Swapping side chains on a minibinder for PhnF

The target is the phosphonate metabolism transcriptional regulator PhnF from Streptosporangiaceae.

Target sequence: MVEIKAPVSRWKQVADYLREQILTGAFPSGQPLPSEQQLADEFGLSRPTIRQAINELKSEGLVEVKRPRGTFVRSPYARPSQTEERGLTHDADGRYADAGDIAWRDLGDPDFYREDATVTHTELLGIPAGEPMLVRATVQIAGDARRSHKLIMPFSVATETPWADDPRLPEPGDLYAHFEASAKGLHWTEHVRARMPMPDEAAALNLLPGTPLLQVTRITHAGKTPVVMEEIAVRGDALEVSYPLPLHKTRATK

Starting binder sequence: SPLTDEEIVALIREAVGPEVPFHPMLAYLAIFRAGGDPEAAIAIVKRSLEIPSSDEFKRQKRRQ

Structure prediction before any mutation:
């Protein structure tokens, strides 16, 4: 039994005790807490004091009140419902395809627009700032997860492709096939970061204020040339990404 | 004698109209694709402008 001490407020002491029990697993995820009346009896406190402690835990995301069934432990440390293995593989036709098994589906038609390169594009794509880029933007869903996907091609790259004459980029698989046919091989790099959403992203992804994003930026390289960038952004608690890490060849000393 | 890149950029501006914004690099890249042919360069720029700029796209989305 936790002893409630003055001068610290009684509801704060109850909240701290219950928080510890949730975090250590003594109150398991998905299970109900004891009722407000049971907790009041156990601590020798009023129900309003217990309710204030529970309201604090609710504001922290550690419990969920489901009337009339009660208050349930919510695990903020539970893994996202979906894990996506990052990488590329060949499909049955020998074309490049994503290695992961999540079936992302487009939510509506793609949007097409031009964007001028900023410093980040300059660094990752090796192009001057201000260079026009062709963008295909989609919002995609899989189960309860929603993500934005931007497919980006610098116009200097597009001048060597049919898309200089038709600026509506196709889906990534068609771009990979195009560059594979004309290059000595494709390879990819990915950059992963947490960030806060821009206002238009928050609207498009239906985000609550203060919700961070997990962003994966993939660069397709045709030989030494970066030709395509893909920006994927998803709510930070909705998706986990995993990478196989192949053992690199040991550098010969002789 | 063939037109200079600057002369072709002027023709592109005339053909597109003075009020339509685009980064000058779009015109130079279109000229490169066109092999210096003014009519082809104009066509490439006009097709590129069929999709909105990011600013225009954001304004269109806010109205929805």
């Amino acid at each position: 039994m936790v002893e409630i001490k003055a001068p610290v407020s009684r509801w704060k002491q109850v909240a701290d005790y219950l928080r510890e029990q949730i975090l250590t697993g003594a109150f398991p995820s998905g299970q109900p807490l004891p009722s407000e009346q049971q907790l009041a009896d156990e601590f020798g406190l009023s129900r309003p004091t217990i309710r204030q402690a529970i309201n604090e835990l609710k504001s922290e995301g550690l419990v969920e009140v489901k009337r009339p069934r009660g208050t349930f432990v919510r695990s903020p440390y539970a893994r996202p419902s979906q894990t996506e293995e990052r990488g590329l593989t060949h499909d049955a036709d020998g074309r490049y395809a994503d290695a992961g098994d999540i079936a992302w589906r487009d939510l509506g038609d793609p949007d097409f627009y031009r964007e001028d390169a900023t410093v980040t594009h300059t660094e990752l794509l090796g192009i001057p700032a201000g260079e026009p880029m062709l963008v295909r933007a989609t919002v995609q869903i899989a189960g309860d997860a929603r993500r934005s996907h931007k497919l980006i091609m610098p116009f200097s790259v597009a001048t060597e492709t049919p898309w200089a004459d038709d600026p509506r980029l196709p889906e990534p698989g068609d771009l990979y096939a195009h560059f594979e046919a004309s290059a000595k091989g494709l390879h990819w790099t990915e950059h992963v970061r947490a960030r806060m959403p821009m206002p238009d992203e928050a609207a498009a992804l239906n985000l609550l204020p203060g919700t961070p994003l997990l962003q994966v930026t993939r660069i397709t390289h045709a030989g030494k040339t970066p030709v395509v960038m893909e920006e994927i952004a998803v709510r930070g608690d909705a998706l986990e990404v995993s990478y196989p890490l192949p053992l690199h060849k040991t550098r010969a000393t002789k | 004698s063939p037109l200079t890149d600057e002369e072709i950029v002027a023709l592109i501006r005339e053909a597109v109209g003075p009020e339509v914004p685009f980064h000058p690099m779009l015109a130079y890249l279109a000229i490169f694709r066109a092999g210096g042919d003014p009519e082809a360069a104009i066509a490439i720029v006009k097709r590129s402008l069929e999709i909105p700029s990011s600013d225009e796209f954001k304004r269109q989305k806010r109205r929805q």

Every structure and binding outcome here is a prediction from a modelled interface, not a measurement.

Problem: What does the swap E50->N do in helix 3 of the starting binder?

Solution: Predicted affinity is much lower. E50 forms a salt bridge with target R168, whereas neutral asparagine finds no lasting partner and the binder docks differently. The charge pair may help set the pose, and the starting design remains the running best.

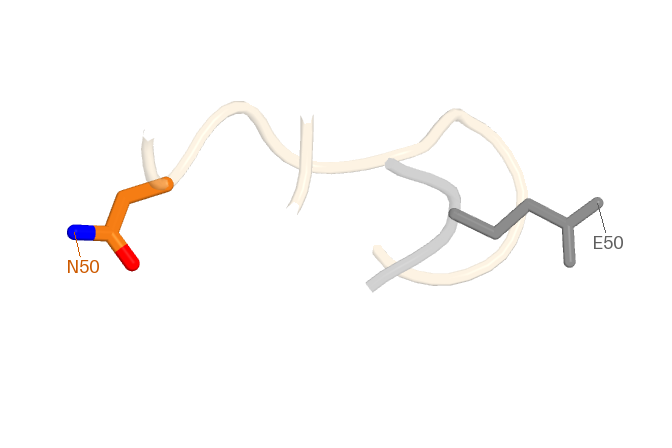
E50->N with the old binder overlaid on the new pose, old side chain gray and new orange; target residues, otherwise blue, are too distant to draw. The close-ups each come from a single predicted structure, whose polar contacts are dashed; the text counts only contacts that most of the models share.

Problem: How does the binder fare with I44->K/K58->Y, in helices 3 and 4?

Solution: This variant is expected to be a much weaker binder. Position 44 trades hydrophobic contact with target F155 for a salt bridge to target D165, while binder R33 loses its own bridge to D165. Binder Y58 adds a hydrogen bond to target Y113. The new lysine may displace R33, though neither swap is tested alone.

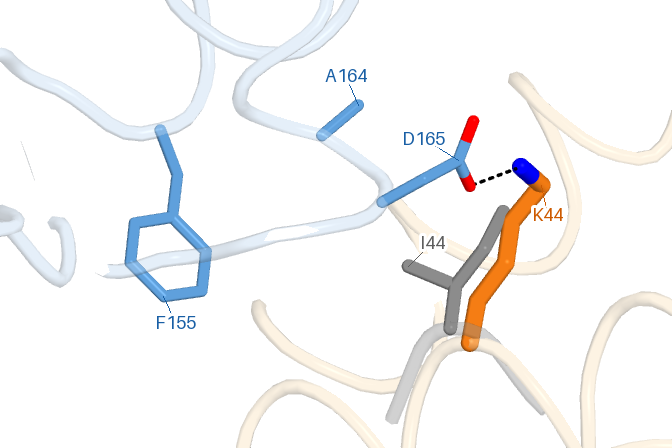
I44->K beside target F155, A164 and D165.

Problem: What happens with L49->E in binder helix 3?

Solution: The predicted effect is strongly negative. L49 only grazes target R114, yet with glutamate the binder cannot be placed reliably. So slight a contact does not explain the drop.

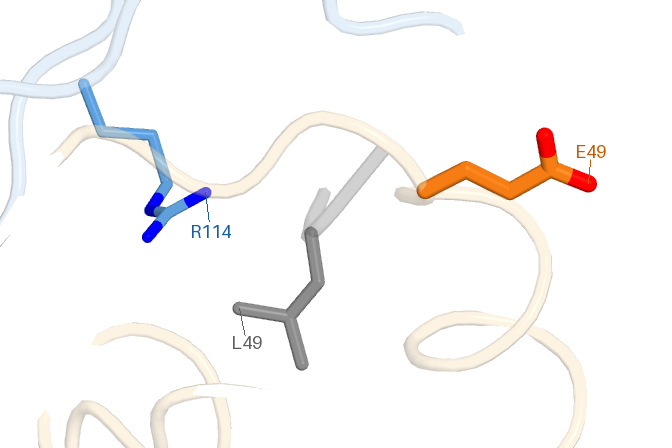
L49->E overlaid on the earlier pose, with target R114.

Problem: What comes of K58->R in binder helix 4?

Solution: Predicted affinity is higher, and this variant becomes the running best. Lysine hardly reaches target D200, while arginine forms a salt bridge with it despite the like charge of target K150 nearby. Arginine's longer reach and broad charged tip probably make the pairing easier.

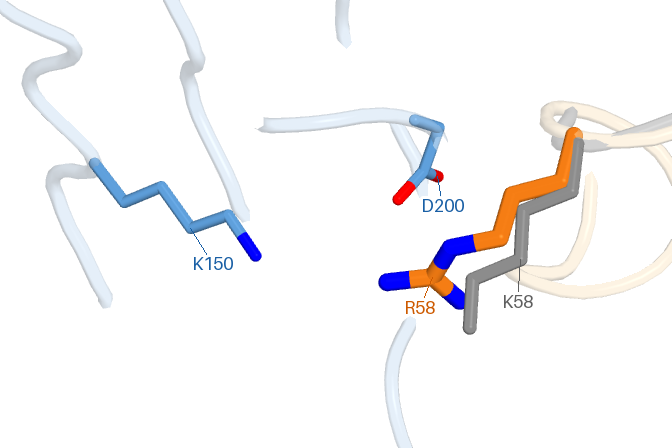
K58->R with target K150 and D200.

Problem: How does binder helix 2 respond to L29->V/F32->L?

Solution: The model predicts much weaker binding. Valine keeps L29's contacts with target E131, F155 and S156 but misses P132, and leucine gives up F32's light touch on target T159 and E160. Binder R33 and R47 also lose hydrogen bonds to the target backbone. Together, the smaller side chains may seat the helix less snugly.

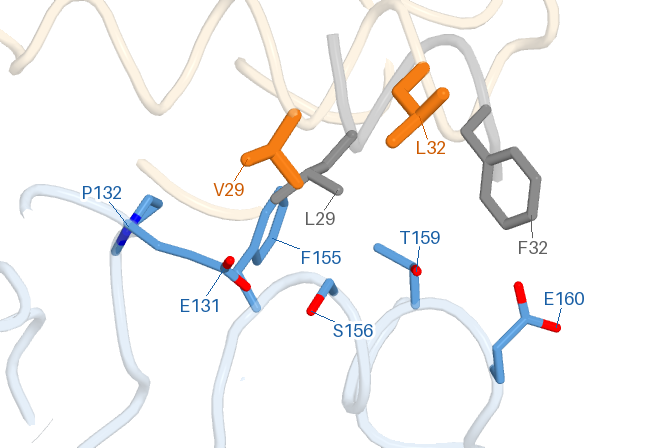
L29->V/F32->L among target E131, P132, F155, S156, T159 and E160.

Problem: What does I51->K do in the loop after binder helix 3?

Solution: Predicted affinity is lower. I51 nestles against target F112, Y113, R114 and P167, and its backbone hydrogen-bonds to R114. Lysine instead pairs with target D165 in a different pose, suggesting that a salt bridge cannot replace this packing.

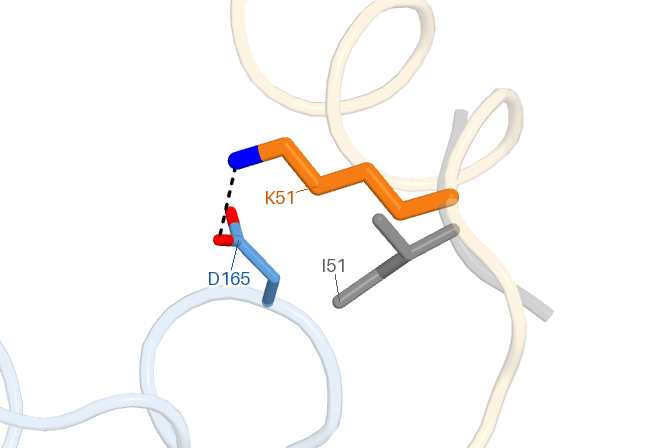
I51->K with target D165, the old binder overlaid on the new pose.

Problem: And what about I51->L at the same binder position?

Solution: A stronger binder is expected, so L51 joins R58 in the running best. Leucine keeps the same partners and backbone hydrogen bond, and binder L49 now rests against target R114. Moving the side chain's branch farther from the backbone may let the loop settle better.

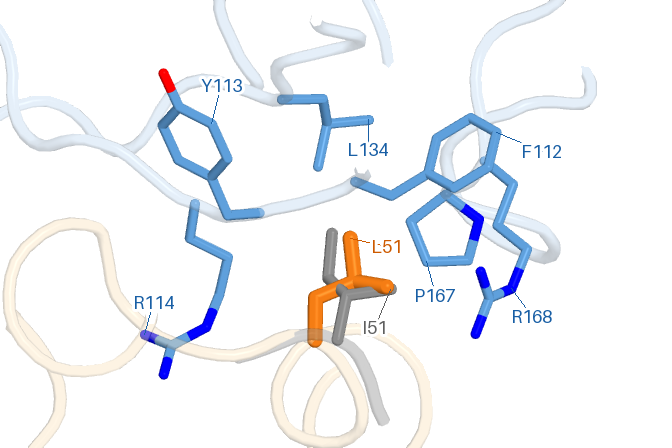
I51->L among target F112, Y113, R114 and P167.

Problem: What follows from R47->S/K61->N, in binder helices 3 and 4?

Solution: The predicted effect is negative. In the running best, R47 forms a salt bridge with target D166, and K61 with target D111. Serine manages a hydrogen bond to the backbone of target D165, while asparagine holds nothing consistently. The lost charge pairs are the likely cost, though their shares are unknown.

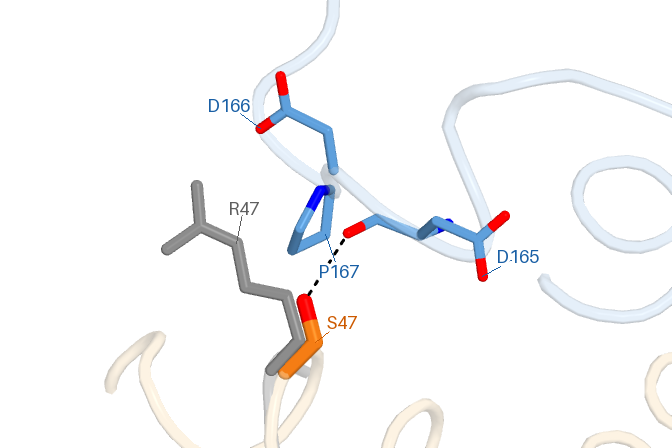
R47->S near target D165, D166 and P167.

Problem: How does E56->M in binder helix 4 turn out?

Solution: Predicted affinity falls sharply. E56 only brushes target R114, but the methionine variant has no dependable pose. Longer-range charge attraction might matter, although the contacts leave this result unexplained.

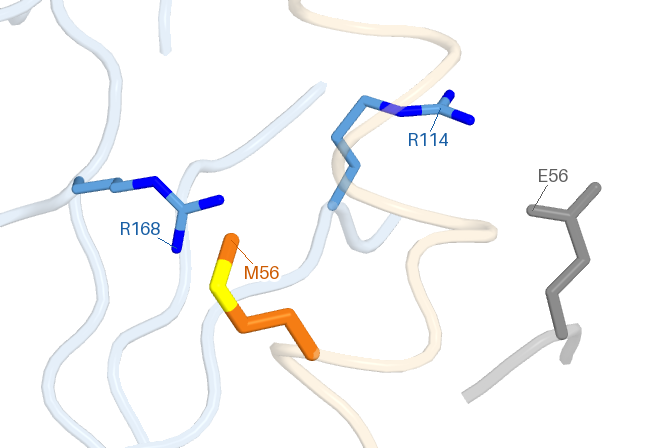
E56->M overlaid on the earlier pose, with target R114 and R168.

Problem: What is the effect of M25->V/F57->L, in binder helices 2 and 4?

Solution: The variant is expected to bind much more weakly. M25 lies across target P128, G130 and E131, whereas the shorter valine touches only P132. Binder L57 retains F57's partners, target D111 and Y113, but binder S54 loses contact with target E115. Either reduction in side chain size could contribute.

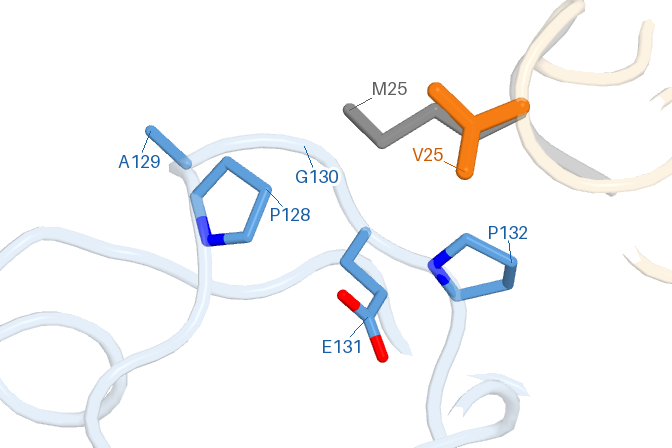
M25->V beside target P128 through P132.

Problem: Where does M25->D/F32->Y, both in helix 2, leave the binder?

Solution: Predicted affinity is about the same, and the running best stands. Aspartate gives up methionine's packing and merely skims target E131 and P132. Tyrosine lies against target T159 and E160, hydrogen-bonding to the latter. A loss and a gain may be cancelling.

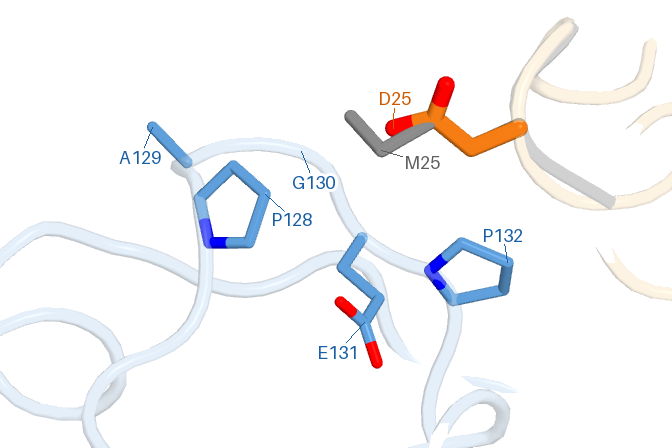
M25->D beside target P128 through P132.

Problem: What does S54->A change in binder helix 4?

Solution: The predicted effect is neutral, and the swap is not kept. Like serine, alanine touches target Y113 and E115 and makes a backbone-to-backbone hydrogen bond with R114. That bond needs no side chain hydroxyl, which probably explains the tolerance.

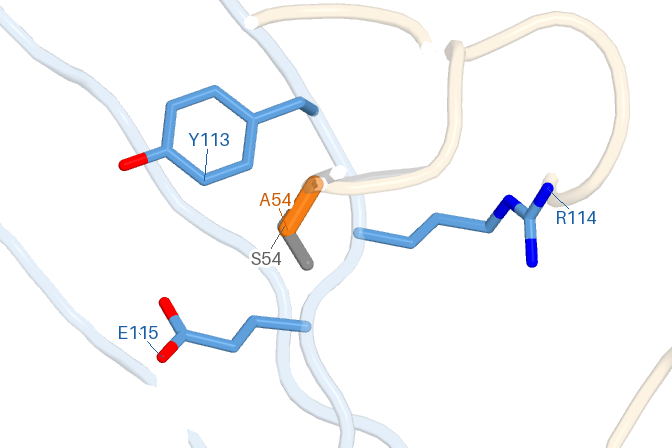
S54->A with target Y113, R114 and E115.

Problem: How does S48->V/L49->Y play out in binder helix 3?

Solution: Predicted affinity is higher, and both swaps enter the running best. S48 has only glancing contacts, while valine meets the ring of target F155. Tyrosine leans on target R114 as leucine does. Farther away, binder H23 gains hydrogen bonds to target D116 and the G130 backbone. Added hydrophobic packing plausibly helps, but the credit belongs to the pair.

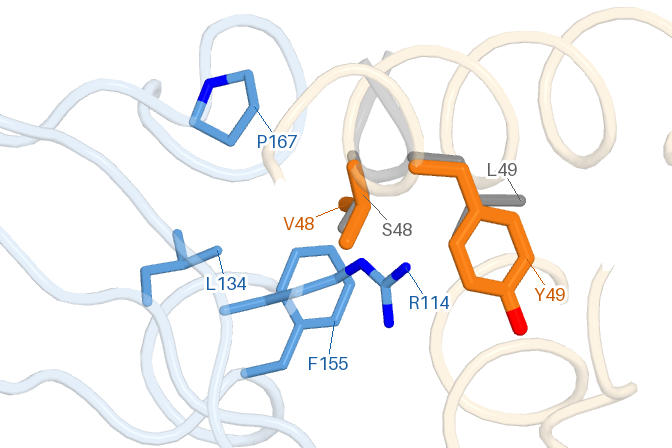
S48->V/L49->Y with target R114, L134, F155 and P167.

Problem: What does M25->E do in binder helix 2?

Solution: It is expected to give a weaker binder. Methionine's contacts with target P128, G130 and E131 disappear, as does the hydrogen bond from binder H23 to target D116. An acid probably sits poorly beside target E131. The earlier aspartate also loses packing, a cost that its companion F32->Y may mask.

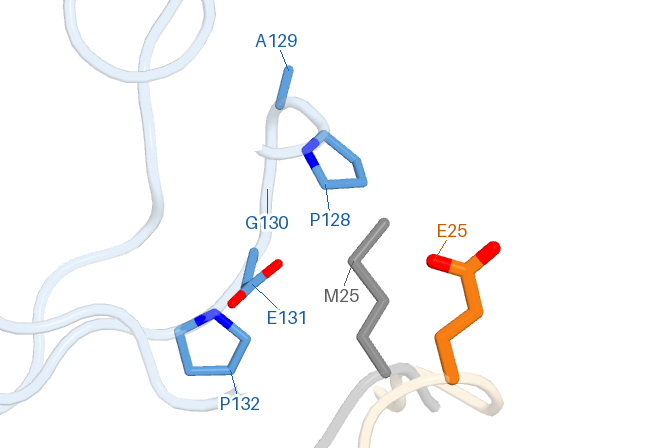
M25->E beside target P128 through P132.

Problem: What results from L51->I/S54->L, in the binder's loop and helix 4?

Solution: Predicted affinity is much lower. The contacts hardly explain it, since both positions keep their partners around target Y113 and their hydrogen bonds to target R114. Isoleucine reverses an earlier gain, and leucine may be too bulky at 54, where serine and alanine both fit.

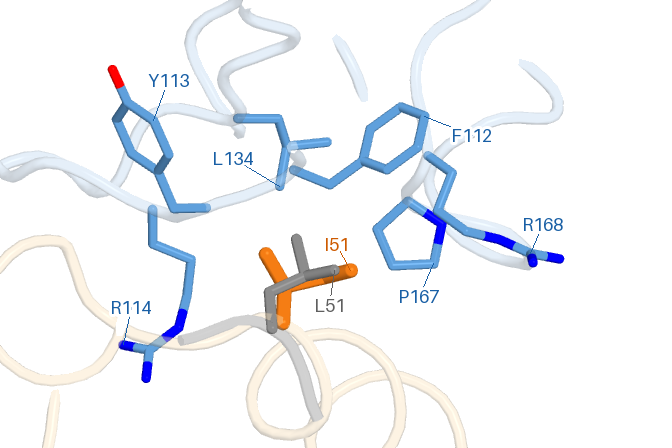
L51->I among target F112, Y113, R114 and P167.

Problem: How does F32->Y/F57->I, in binder helices 2 and 4, compare?

Solution: Predicted binding is essentially unchanged, and neither swap is carried forward. Tyrosine keeps contact with target T159 and again hydrogen-bonds to E160, while isoleucine preserves contact with target D111 and Y113. Both swaps may be neutral, or the new bond may offset the loss of a ring at 57.

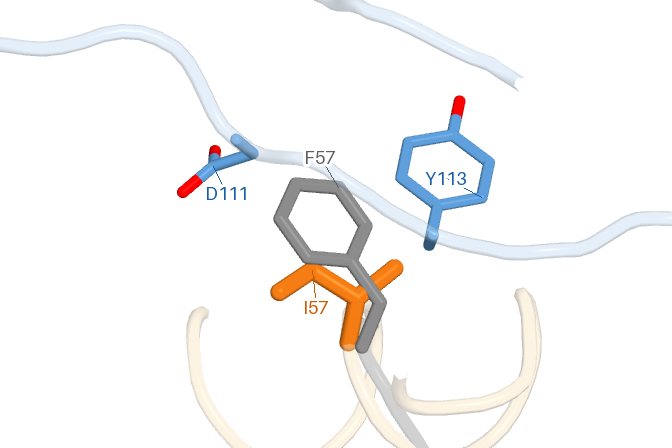
F57->I with target D111 and Y113.

Problem: What happens with R33->N in binder helix 2?

Solution: The predicted effect is large and negative. R33 hydrogen-bonds to the backbones of target T159 and T161, touches A164 and forms a salt bridge with D165. Asparagine holds only T159, apparently lacking the length and charge for the rest.

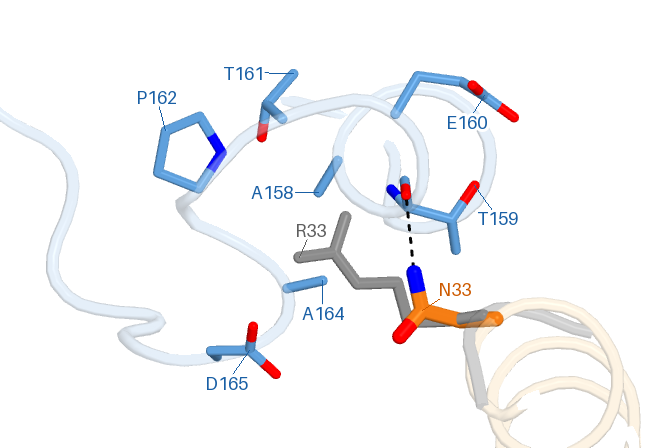
R33->N near target T159, T161, A164 and D165.

The best design overall carries S48->V/L49->Y/I51->L/K58->R. Its interface is modelled with confidence, and its predicted affinity is much higher than the starting binder's.

Final binder sequence: SPLTDEEIVALIREAVGPEVPFHPMLAYLAIFRAGGDPEAAIAIVKRVYELPSSDEFRRQKRRQ

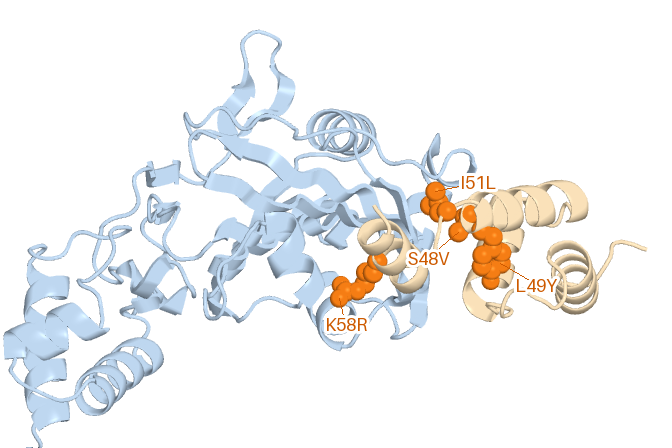
The final complex, with the target pale blue, the binder pale orange and the swapped side chains as orange spheres.

The predictions favor a binder that covers target P132 and F155 with hydrophobic side chains, here L26, L29, I44 and V48, with methionine at 25 reaching the adjacent target loop. Along target F112 to E115, they favor leucine at binder 51 and seemingly a small residue at 54, while the backbones of binder 51, 52 and 54 hydrogen-bond to target R114. Binder Y49 and F57 add packing along this strand.

Around that core, the models prefer long positive side chains facing target aspartates: binder R33 and R47 at D165, R58 near D200 and K61 at D111. They argue against charged swaps at binder 49 and 51, glutamate at 25, and asparagine in place of R33. Paired swaps also cast doubt on lysine at 44 and smaller residues at 29 and 32. Binder E50 and E56 look worth keeping too, since the swap tried at each sharply lowers predicted affinity even though neither is a main contact in the final model.